# Design review: a nanobody against a DNA alkylation repair protein

A tryptophan on one of the target's helices is the landmark of this site, offering a broad aromatic ring for a binder to lean on. The target is a DNA alkylation repair protein, or possibly one domain of it, and the binder is a 117-residue nanobody.

Target sequence: MKNTCFINNWDLVDCSAQHIVGAYLLTRNRDPIYRLARSKKIWERRISIMSTFYFIKRNEFDDTLNLSETLKQDPEDLIHKAVGWMLREIGNRNIATEETFLKIHYQDMPRTMLRYAIGKFPEDKRQAYLKGKI

Starting nanobody: QVQLQESGGGLVQAGGSLRLSCKASGIDYRINMMTWYRQAPGKERELVALIITEELSFTVDSVKGRFTISRDNVQNTVYLEMNNLKPEDTAVYYCNALFVELRRAYWGQGTQVTVSS

Here is the predicted structure of the unmutated complex.
């Protein structure tokens, strides 16, 4: 990959999360990303969830799901988008895993987070989730 | 204008120690994330250490236990303490500092570390 990590501020954060933090932690204790998820600084919380994209690409979903439970109560739209995006990436690889999480949590997820998570679903299924009919 | 000044490189015998510094000047914002890289002749630049908070830092396995990264937010400076140096640590060491408020990362010019047998 050519040096596309520096296109903009959030691309830089997201790229560093995946290719530095995620890559480093792939075979190590992952407690550091759970500590980042509790940070008062939004960019650190975004690093925490975005680091797990490196694991998702290798079919490891548990850390994303654990962090999503914590971060679904986060107040910031940028965190809602990141969590929703990572859940969608799980679903792109294993729809049953994403839906197990969504069926438990969709009614109390922030709306932007839910919209991002279900963005690849067929329209009738998307509406069922949005209207609380799952 | 933001500038990163690396210092502390030089020639050292195997088993010796050096302390690299990377100081950010020309800016009132603190460094959000600092990374040390190194590049040996004929090789690709590789990650050495990363620091996010004063309490949260990472080093790669090849230097674990020998190198320590730390930061001083008052001085807006990041350090790499290198102990028990080996000839394979010979490289130009670069710092890279991310400033979220500026939407940019900056590179230092590099400092040579040479470890002789």
């Amino acid at each position: 990959m050519k040096n596309t990590c520096f296109i903009n501020n959030w691309d830089l954060v997201d790229c560093s999360a995946q290719h530095i933090v995620g890559a480093y932690l792939l075979t190590r204790n992952r407690d550091p990303i759970y500590r980042l998820a509790r940070s008062k600084k939004i960019w650190e919380r975004r690093i925490s969830i975005m680091s797990t994209f490196y694991f998702i690409k290798r079919n490891e979903f548990d850390d994303t799901l654990n962090l999503s439970e914590t971060l679904k109560q986060d107040p910031e739209d940028l965190i809602h988008k990141a969590v929703g995006w990572m859940l969608r990436e799980i679903g792109n690889r294993n729809i049953a895993t994403e839906e197990t999480f969504l069926k438990i949590h969709y009614q109390d997820m922030p709306r932007t987070m839910l919209r991002y998570a279900i963005g690849k679903f067929p329209e009738d299924k998307r509406q069922a989730y949005l209207k609380g009919k799952i | 204008q933001v500038q990163l000044q690396e210092s502390g490189g030089g020639l050292v015998q195997a088993g010796g120690s050096l302390r690299l510094s990377c100081k950010a000047s020309g800016i009132d914002y603190r460094i959000n994330m600092m990374t040390w890289y190194r590049q040996a002749p004929g090789k690709e630049r590789e990650l050495v250490a990363l620091i996010i908070t004063e309490e949260l830092s990472f080093t790669v396995d090849s230097v674990k236990g020998r190198f320590t990264i730390s930061r001083d937010n008052v001085q807006n400076t990041v350090y790499l303490e290198m102990n028990n140096l080996k000839p394979e640590d010979t490289a130009v060491y670069y710092c890279n500092a991310l400033f979220v408020e500026l939407r940019r990362a900056y590179w230092g010019q590099g400092t040579q570390v040479t470890v002789s047998s």

Numbering runs sequentially along each chain and follows no antibody scheme. Every structure and outcome here is a model's prediction, and none is an experimental measurement.

The tryptophan is target W43, initially met by N32 in the nanobody's CDR1 loop, I52 in CDR2 and V100 in CDR3. All mutations are in the nanobody. Each variant is built on and compared with the best design so far, called the working design.

## 1. I52P, F99W, R104I and A105N

I52 rests against target L36, W43 and E44. In CDR3, A105 meets target F6 and L12, R104 grazes L12, and F99 has no stable contact. This variant scores below the starting design.

The nanobody shifts: P52 meets target V21 and forms a backbone hydrogen bond with W43, while N105 moves to target N9. W99 and I104 make no lasting contact. Lost hydrophobic packing at positions 52 and 105 may be the cost.

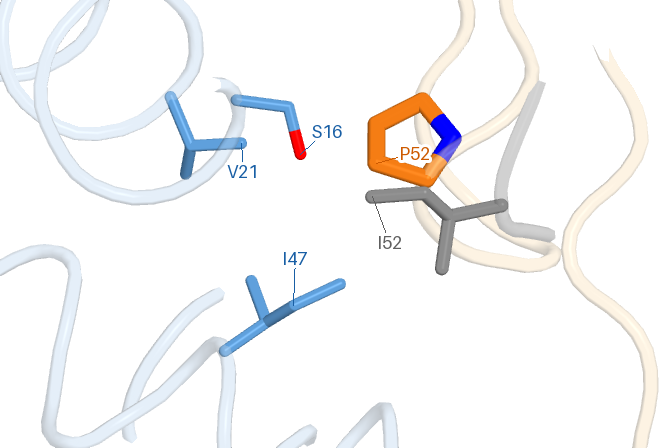
I52P near target S16, V21 and I47, with the old binder laid onto the new pose, the old side chain gray, the new one orange and target residues blue. Only one of the repeated predictions is pictured each time, with dashes for its possible hydrogen bonds; the text goes by what most predictions agree on, which may be fewer bonds.

## 2. N32K, L98Y, F99L and R103T

N32 touches target W43, while in CDR3, L98 lies on target L12, R103 lies on target N9, and F99 has no steady partner. Computed binding drops steeply.

The model cannot place the nanobody reliably, leaving no contacts to explain the drop. Crowding by tyrosine at 98 is one possibility.

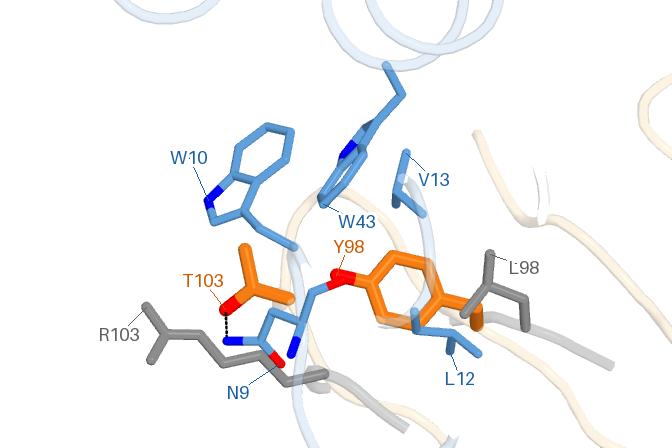
L98Y and R103T with target N9, L12, V13 and W43.

## 3. L50V and F58G

In CDR2, L50 contacts target I20, and F58 covers target Y24, L25 and P32. By the model, the variant is less likely to bind.

V50 still reaches target I20, but G58 only brushes target Y24, and the pose shifts. Removing the ring from this hydrophobic patch seems the likelier cause.

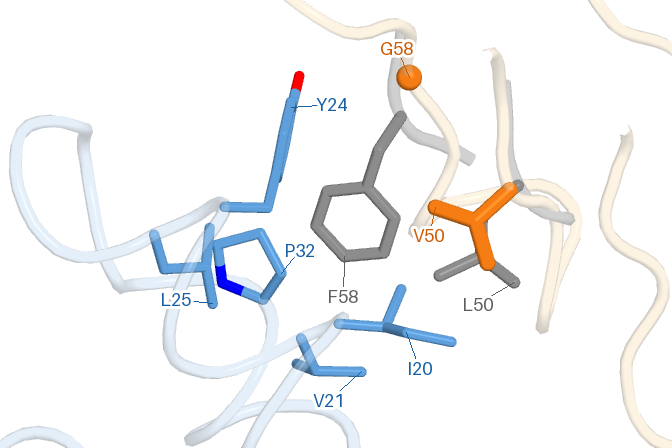
F58G and L50V with target I20, Y24, L25 and P32.

## 4. N32F, E55Y, L56F and L98M

N32 sits on target W43 and L98 on target L12. In CDR2, L56 touches target P32 and L36, while E55 has no regular partner. Computed binding goes up, and all four mutations enter the working design.

In a shifted pose, F32 spans target W43, E44 and I47, and Y55 lies against target R35. F56 adds target V21, and M98 adds target V13. Nanobody Y37 and N96 reach target F6, although F58 leaves target L25 and P32. The new rings plausibly cover more nonpolar surface, but no single mutation can take the credit.

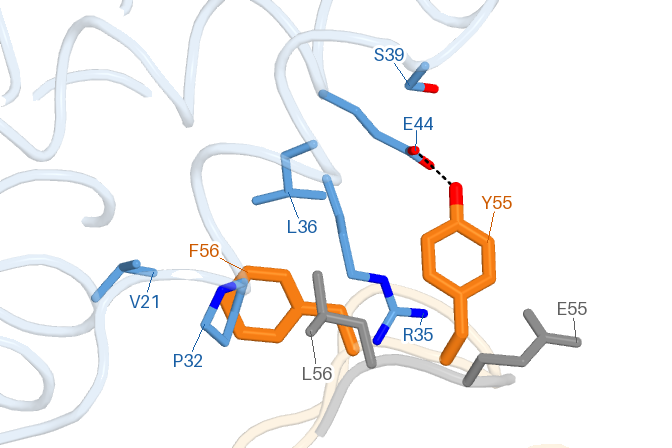
L56F and E55Y with target V21, P32, R35 and L36.

## 5. Y55E and V100L

Y55 leans on target R35, and V100 on target W43. The pair scores far below the working design.

L100 stays on target W43, while E55 makes a backbone hydrogen bond to target R35 but no salt bridge. The nanobody shifts, taking Y37 and N96 off target F6. The arginine may suit an aromatic neighbor better than an acidic one, or the larger leucine may displace the binder.

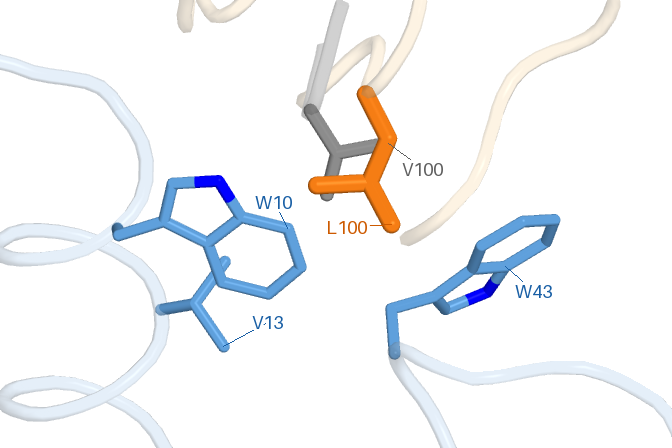
V100L beside target W10, V13 and W43.

## 6. T35E, I52P, Y55K and R103K

I52 now contacts target I47, and Y55 contacts target R35. T35 in CDR1 skims target F6 and I20, and R103 skims target N9, L12 and W43. The model finds this variant much less likely to bind.

No dependable pose emerges. Proline could distort CDR2, and K55 could be repelled by target R35, but both explanations are conjecture.

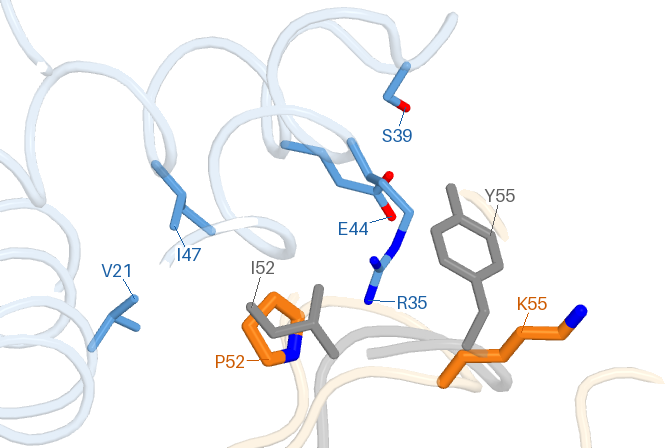
I52P and Y55K with target V21, R35, E44 and I47.

## 7. F58Y and M98R

F58 lies against target I20 and Y24, and M98 against target L12 and V13. Predicted binding falls sharply.

The model settles on no clear arrangement. Putting a charged arginine against leucine and valine looks more disruptive than adding a hydroxyl at 58, though the effects are not separated.

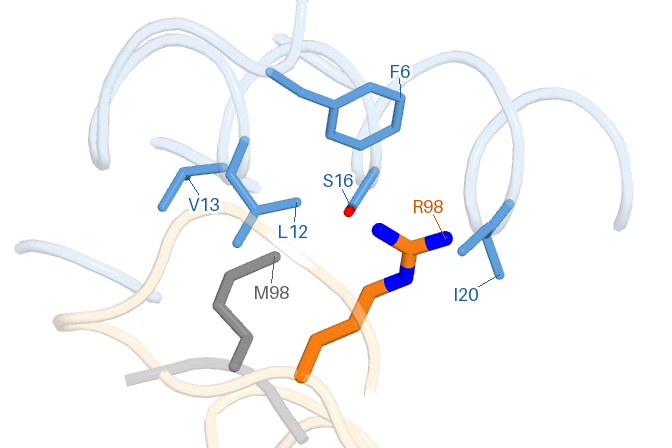
M98R with target F6, L12, V13 and I20.

## 8. M34G and L50N

M34 in CDR1 has no consistent target contact, and L50 touches target I20. The variant scores above the working design and replaces it.

N50 keeps the contact with target I20, and G34 remains unengaged. Elsewhere, T53 gains target E44 and V100 gains target V13. The mutated residues' own contacts do not explain the gain, which may come from a small adjustment of the loops.

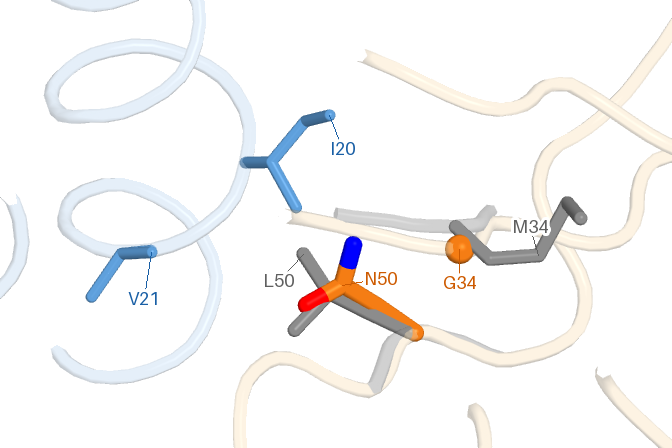
L50N and M34G with target I20 and V21.

## 9. F32D and Y55E

F32 covers target W43, E44 and I47, while Y55 rests on target R35. With acids at both positions, computed binding goes down.

D32 retains only target W43, and E55 hardly reaches target R35. Reduced aromatic packing is a likely reason, perhaps compounded by a negative charge near target E44.

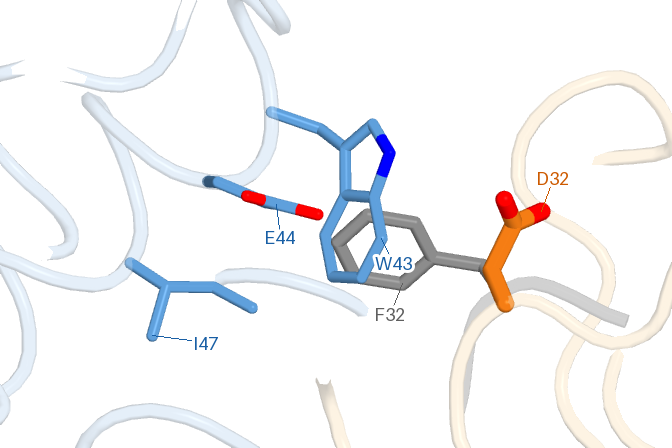
F32D beside target W43, E44 and I47.

## 10. F32V and T53S

F32 contacts target W43, E44 and I47, and T53 in CDR2 shares that glutamate. Computed binding is essentially unchanged, and the working design stays as it is.

V32 merely grazes target I47, but S53 hydrogen bonds to target E44 and I52 gains target L36 and E44. The nanobody's own E44 forms a salt bridge with target K2, while R103 loses one with target D11. The gains may offset the missing ring.

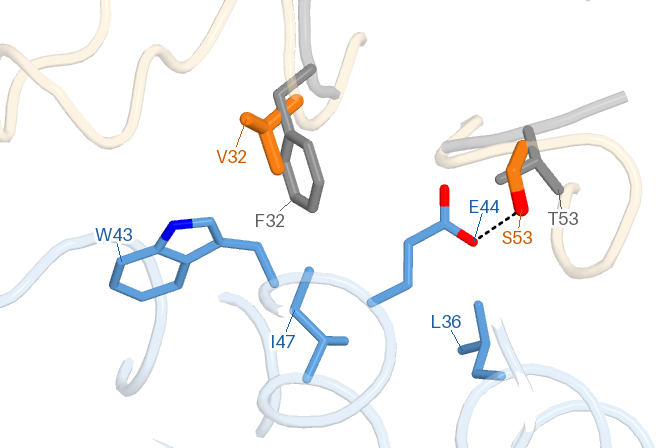
F32V and T53S with target L36, W43, E44 and I47.

## 11. F32I and R103V

F32 and R103 both touch target W43. F32 also reaches target E44 and I47, and R103 pairs with target D11. The result scores below the working design.

I32 holds only target W43. V103 meets target W10 and W43 but cannot form a salt bridge. The added nonpolar contact apparently fails to repay the lost charge pair and narrower coverage at 32.

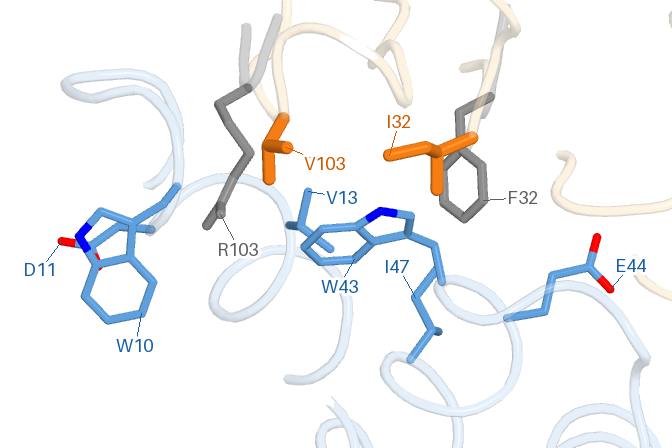
R103V and F32I with target W10, D11, W43 and I47.

## 12. I52L and T59D

I52 sits against target I47, and T59, also in CDR2, lightly touches target Y24. The model rates this variant more likely to bind, so both mutations are carried forward.

L52 bridges target L36 and I47, and F56 gains target Y24 and L25, while D59 remains marginal. Leucine's different branching may seat CDR2 better, although a contribution from D59 cannot be excluded.

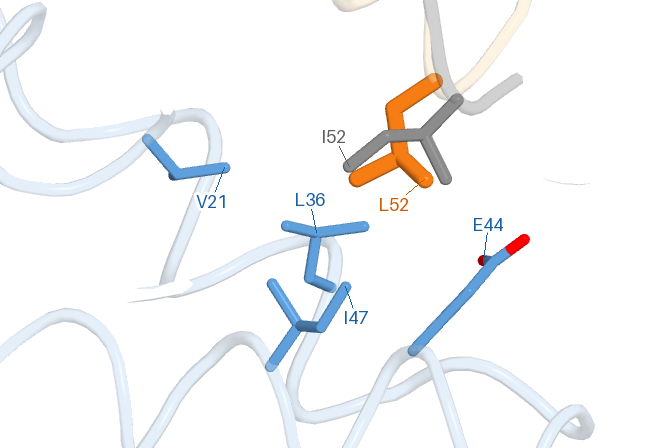
I52L among target V21, L36, E44 and I47.

## 13. F32V and Y55M

F32 lies across target W43, E44 and I47, and Y55 now touches target R35 and L36. Computed binding goes down by a wide margin.

V32 has no stable contact, whereas M55 keeps both partners and adds a backbone hydrogen bond to target R35. Losing F32 may matter, but variant 10 tolerates F32V alongside T53S in an earlier background. Either the ring at 55 matters too, or the cost of valine depends on its neighbors.

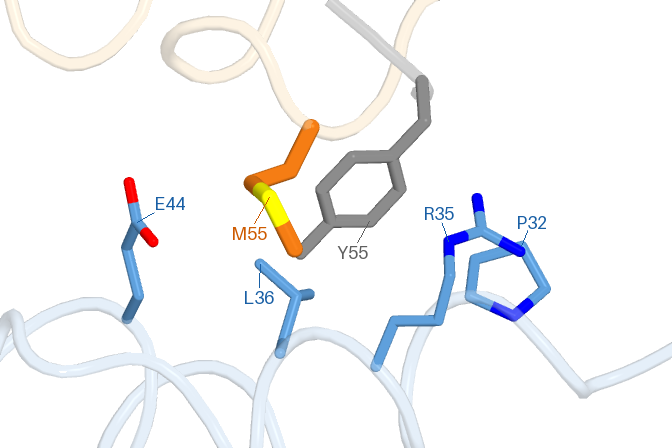
Y55M with target P32, R35, L36 and E44.

## 14. T53R and V100M

T53 makes only glancing contact with target L36 and E44, and V100 rests on target W43. This variant lands far below the working design.

R53 forms a salt bridge with target E44 but also approaches the positive target K41. M100 adds target V13. Meanwhile, F32 loses target W43, L52 loses target I47, and F56 loses target L25. Repulsion and disturbed packing probably outweigh the new contacts.

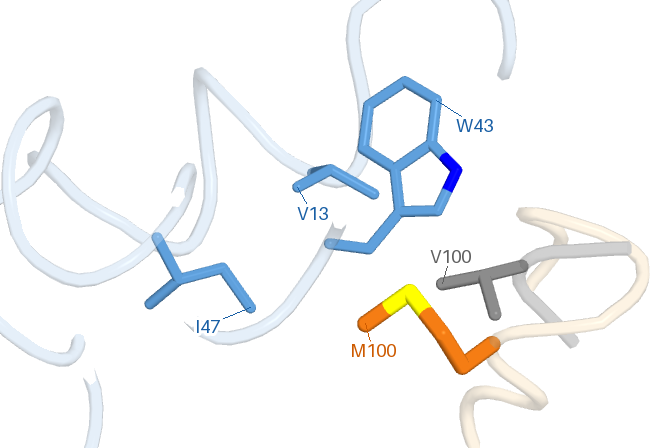
V100M beside target V13, W43 and I47.

## 15. F32G, L52N, N96G and R103Y

F32 and L52 together cover target L36, W43, E44 and I47. In CDR3, N96 touches target F6, and R103 engages target D11 and W43. Binding becomes far less likely in the model.

Neither glycine holds a contact, N52 turns to target E44, and Y103 makes a backbone hydrogen bond to target N9. The pose shifts and Y55 loses its packing, plausibly because so much support disappears at once.

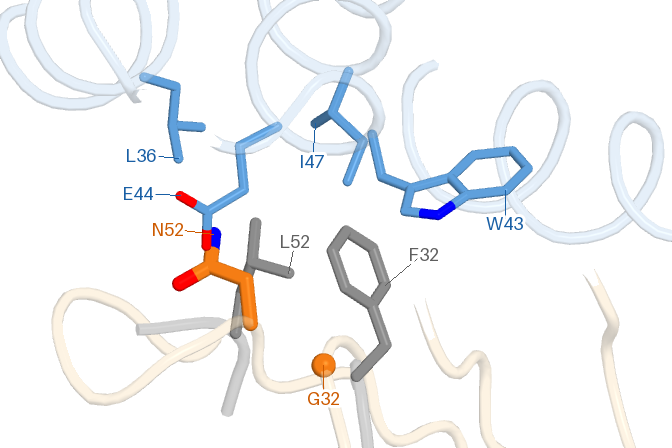
L52N and F32G with target L36, W43, E44 and I47.

## 16. L52Q and R103G

L52 contacts target L36 and I47, while R103 pairs with target D11 and leans on W43. A large fall in computed binding follows.

Q52 only skims target V21 and I47, and G103 scarcely reaches target N8, N9 and L12. A polar amide in a hydrophobic spot and a missing salt bridge could each contribute.

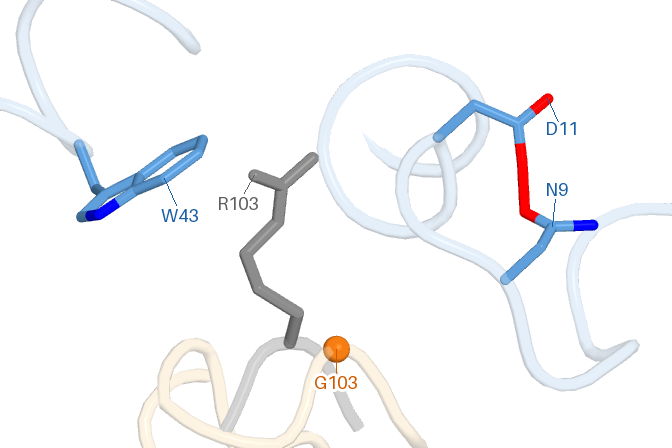
R103G with target N9, D11 and W43.

## 17. L52F, E54Q, F56K and V100Y

L52 meets target L36 and I47, F56 covers target V21, Y24, L25 and P32, and V100 meets target W43. E54 in CDR2 has no steady partner. The variant scores far below the working design.

Its placement is too uncertain to read contacts from. Lysine seems ill suited to the nonpolar patch around F56, and rings at 52 and 100 may be too bulky.

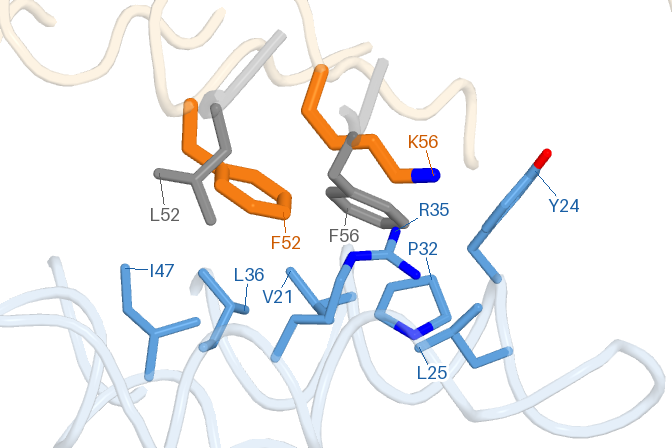
L52F and F56K with target V21, Y24, L25, P32, L36 and I47.

## 18. F32Y, L52D, T53I and F58I

F32 touches target W43, E44 and I47, and L52 touches target L36 and I47. T53 grazes target L36 and E44, and F58 lies on target I20 and Y24. Modelled binding declines steeply.

The nanobody adopts a different pose, with Y32 on target L12 and V13, I58 on target V21 and L25, and D52 and I53 disengaged. The cost of burying aspartate at 52 may drive the rearrangement.

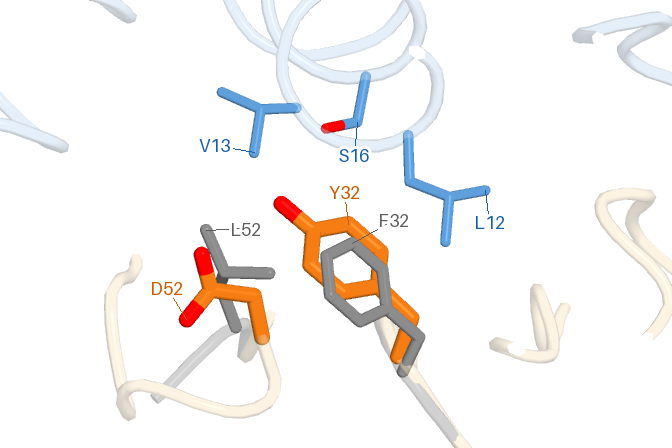
F32Y and L52D with target L12, V13 and S16, the old binder laid onto the new pose.

## What the predictions favor

The best design is variant 12, which scores far above the start and has a confidently predicted interface. It carries N32F, M34G, L50N, I52L, E55Y, L56F, T59D and L98M.

Final nanobody: QVQLQESGGGLVQAGGSLRLSCKASGIDYRIFMGTWYRQAPGKERELVANILTEYFSFDVDSVKGRFTISRDNVQNTVYLEMNNLKPEDTAVYYCNAMFVELRRAYWGQGTQVTVSS

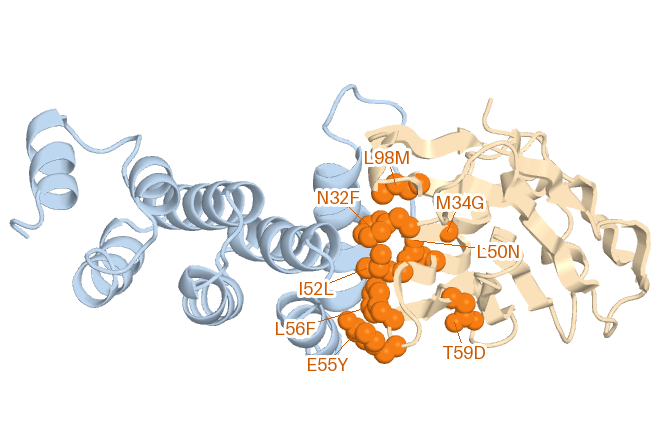
The final complex, with the target pale blue, the binder pale orange and side chains that differ from the start as orange spheres.

The predictions favor broad hydrophobic coverage of the target's helices. F32, V100 and R103 surround target W43, with leucine at 52 bridging target L36 and I47. Aromatic rings suit the rest of the CDR2 surface: Y55 on target R35 and L36, F56 on target V21, Y24, L25 and P32, and F58 on target I20 and Y24. A flexible, nonpolar M98 fits target L12 and V13, while N96, A105 and framework W107 gather around target F6.

Charge is favored where the target's loops offer a partner: R103 with target D11, D61 with target R28, and nanobody E44 with target K2.

The model disfavors variants that put charges at 32, 55, 56 or 98, place proline or polar residues at 52, enlarge V100, strip the ring from 58, or replace R103. Because mutations always arrive in groups, these preferences are inferred, and the ring at 32 is dispensable in one setting. Overall, the predictions favor keeping the nonpolar packing intact over adding a hydrogen bond or salt bridge at its expense.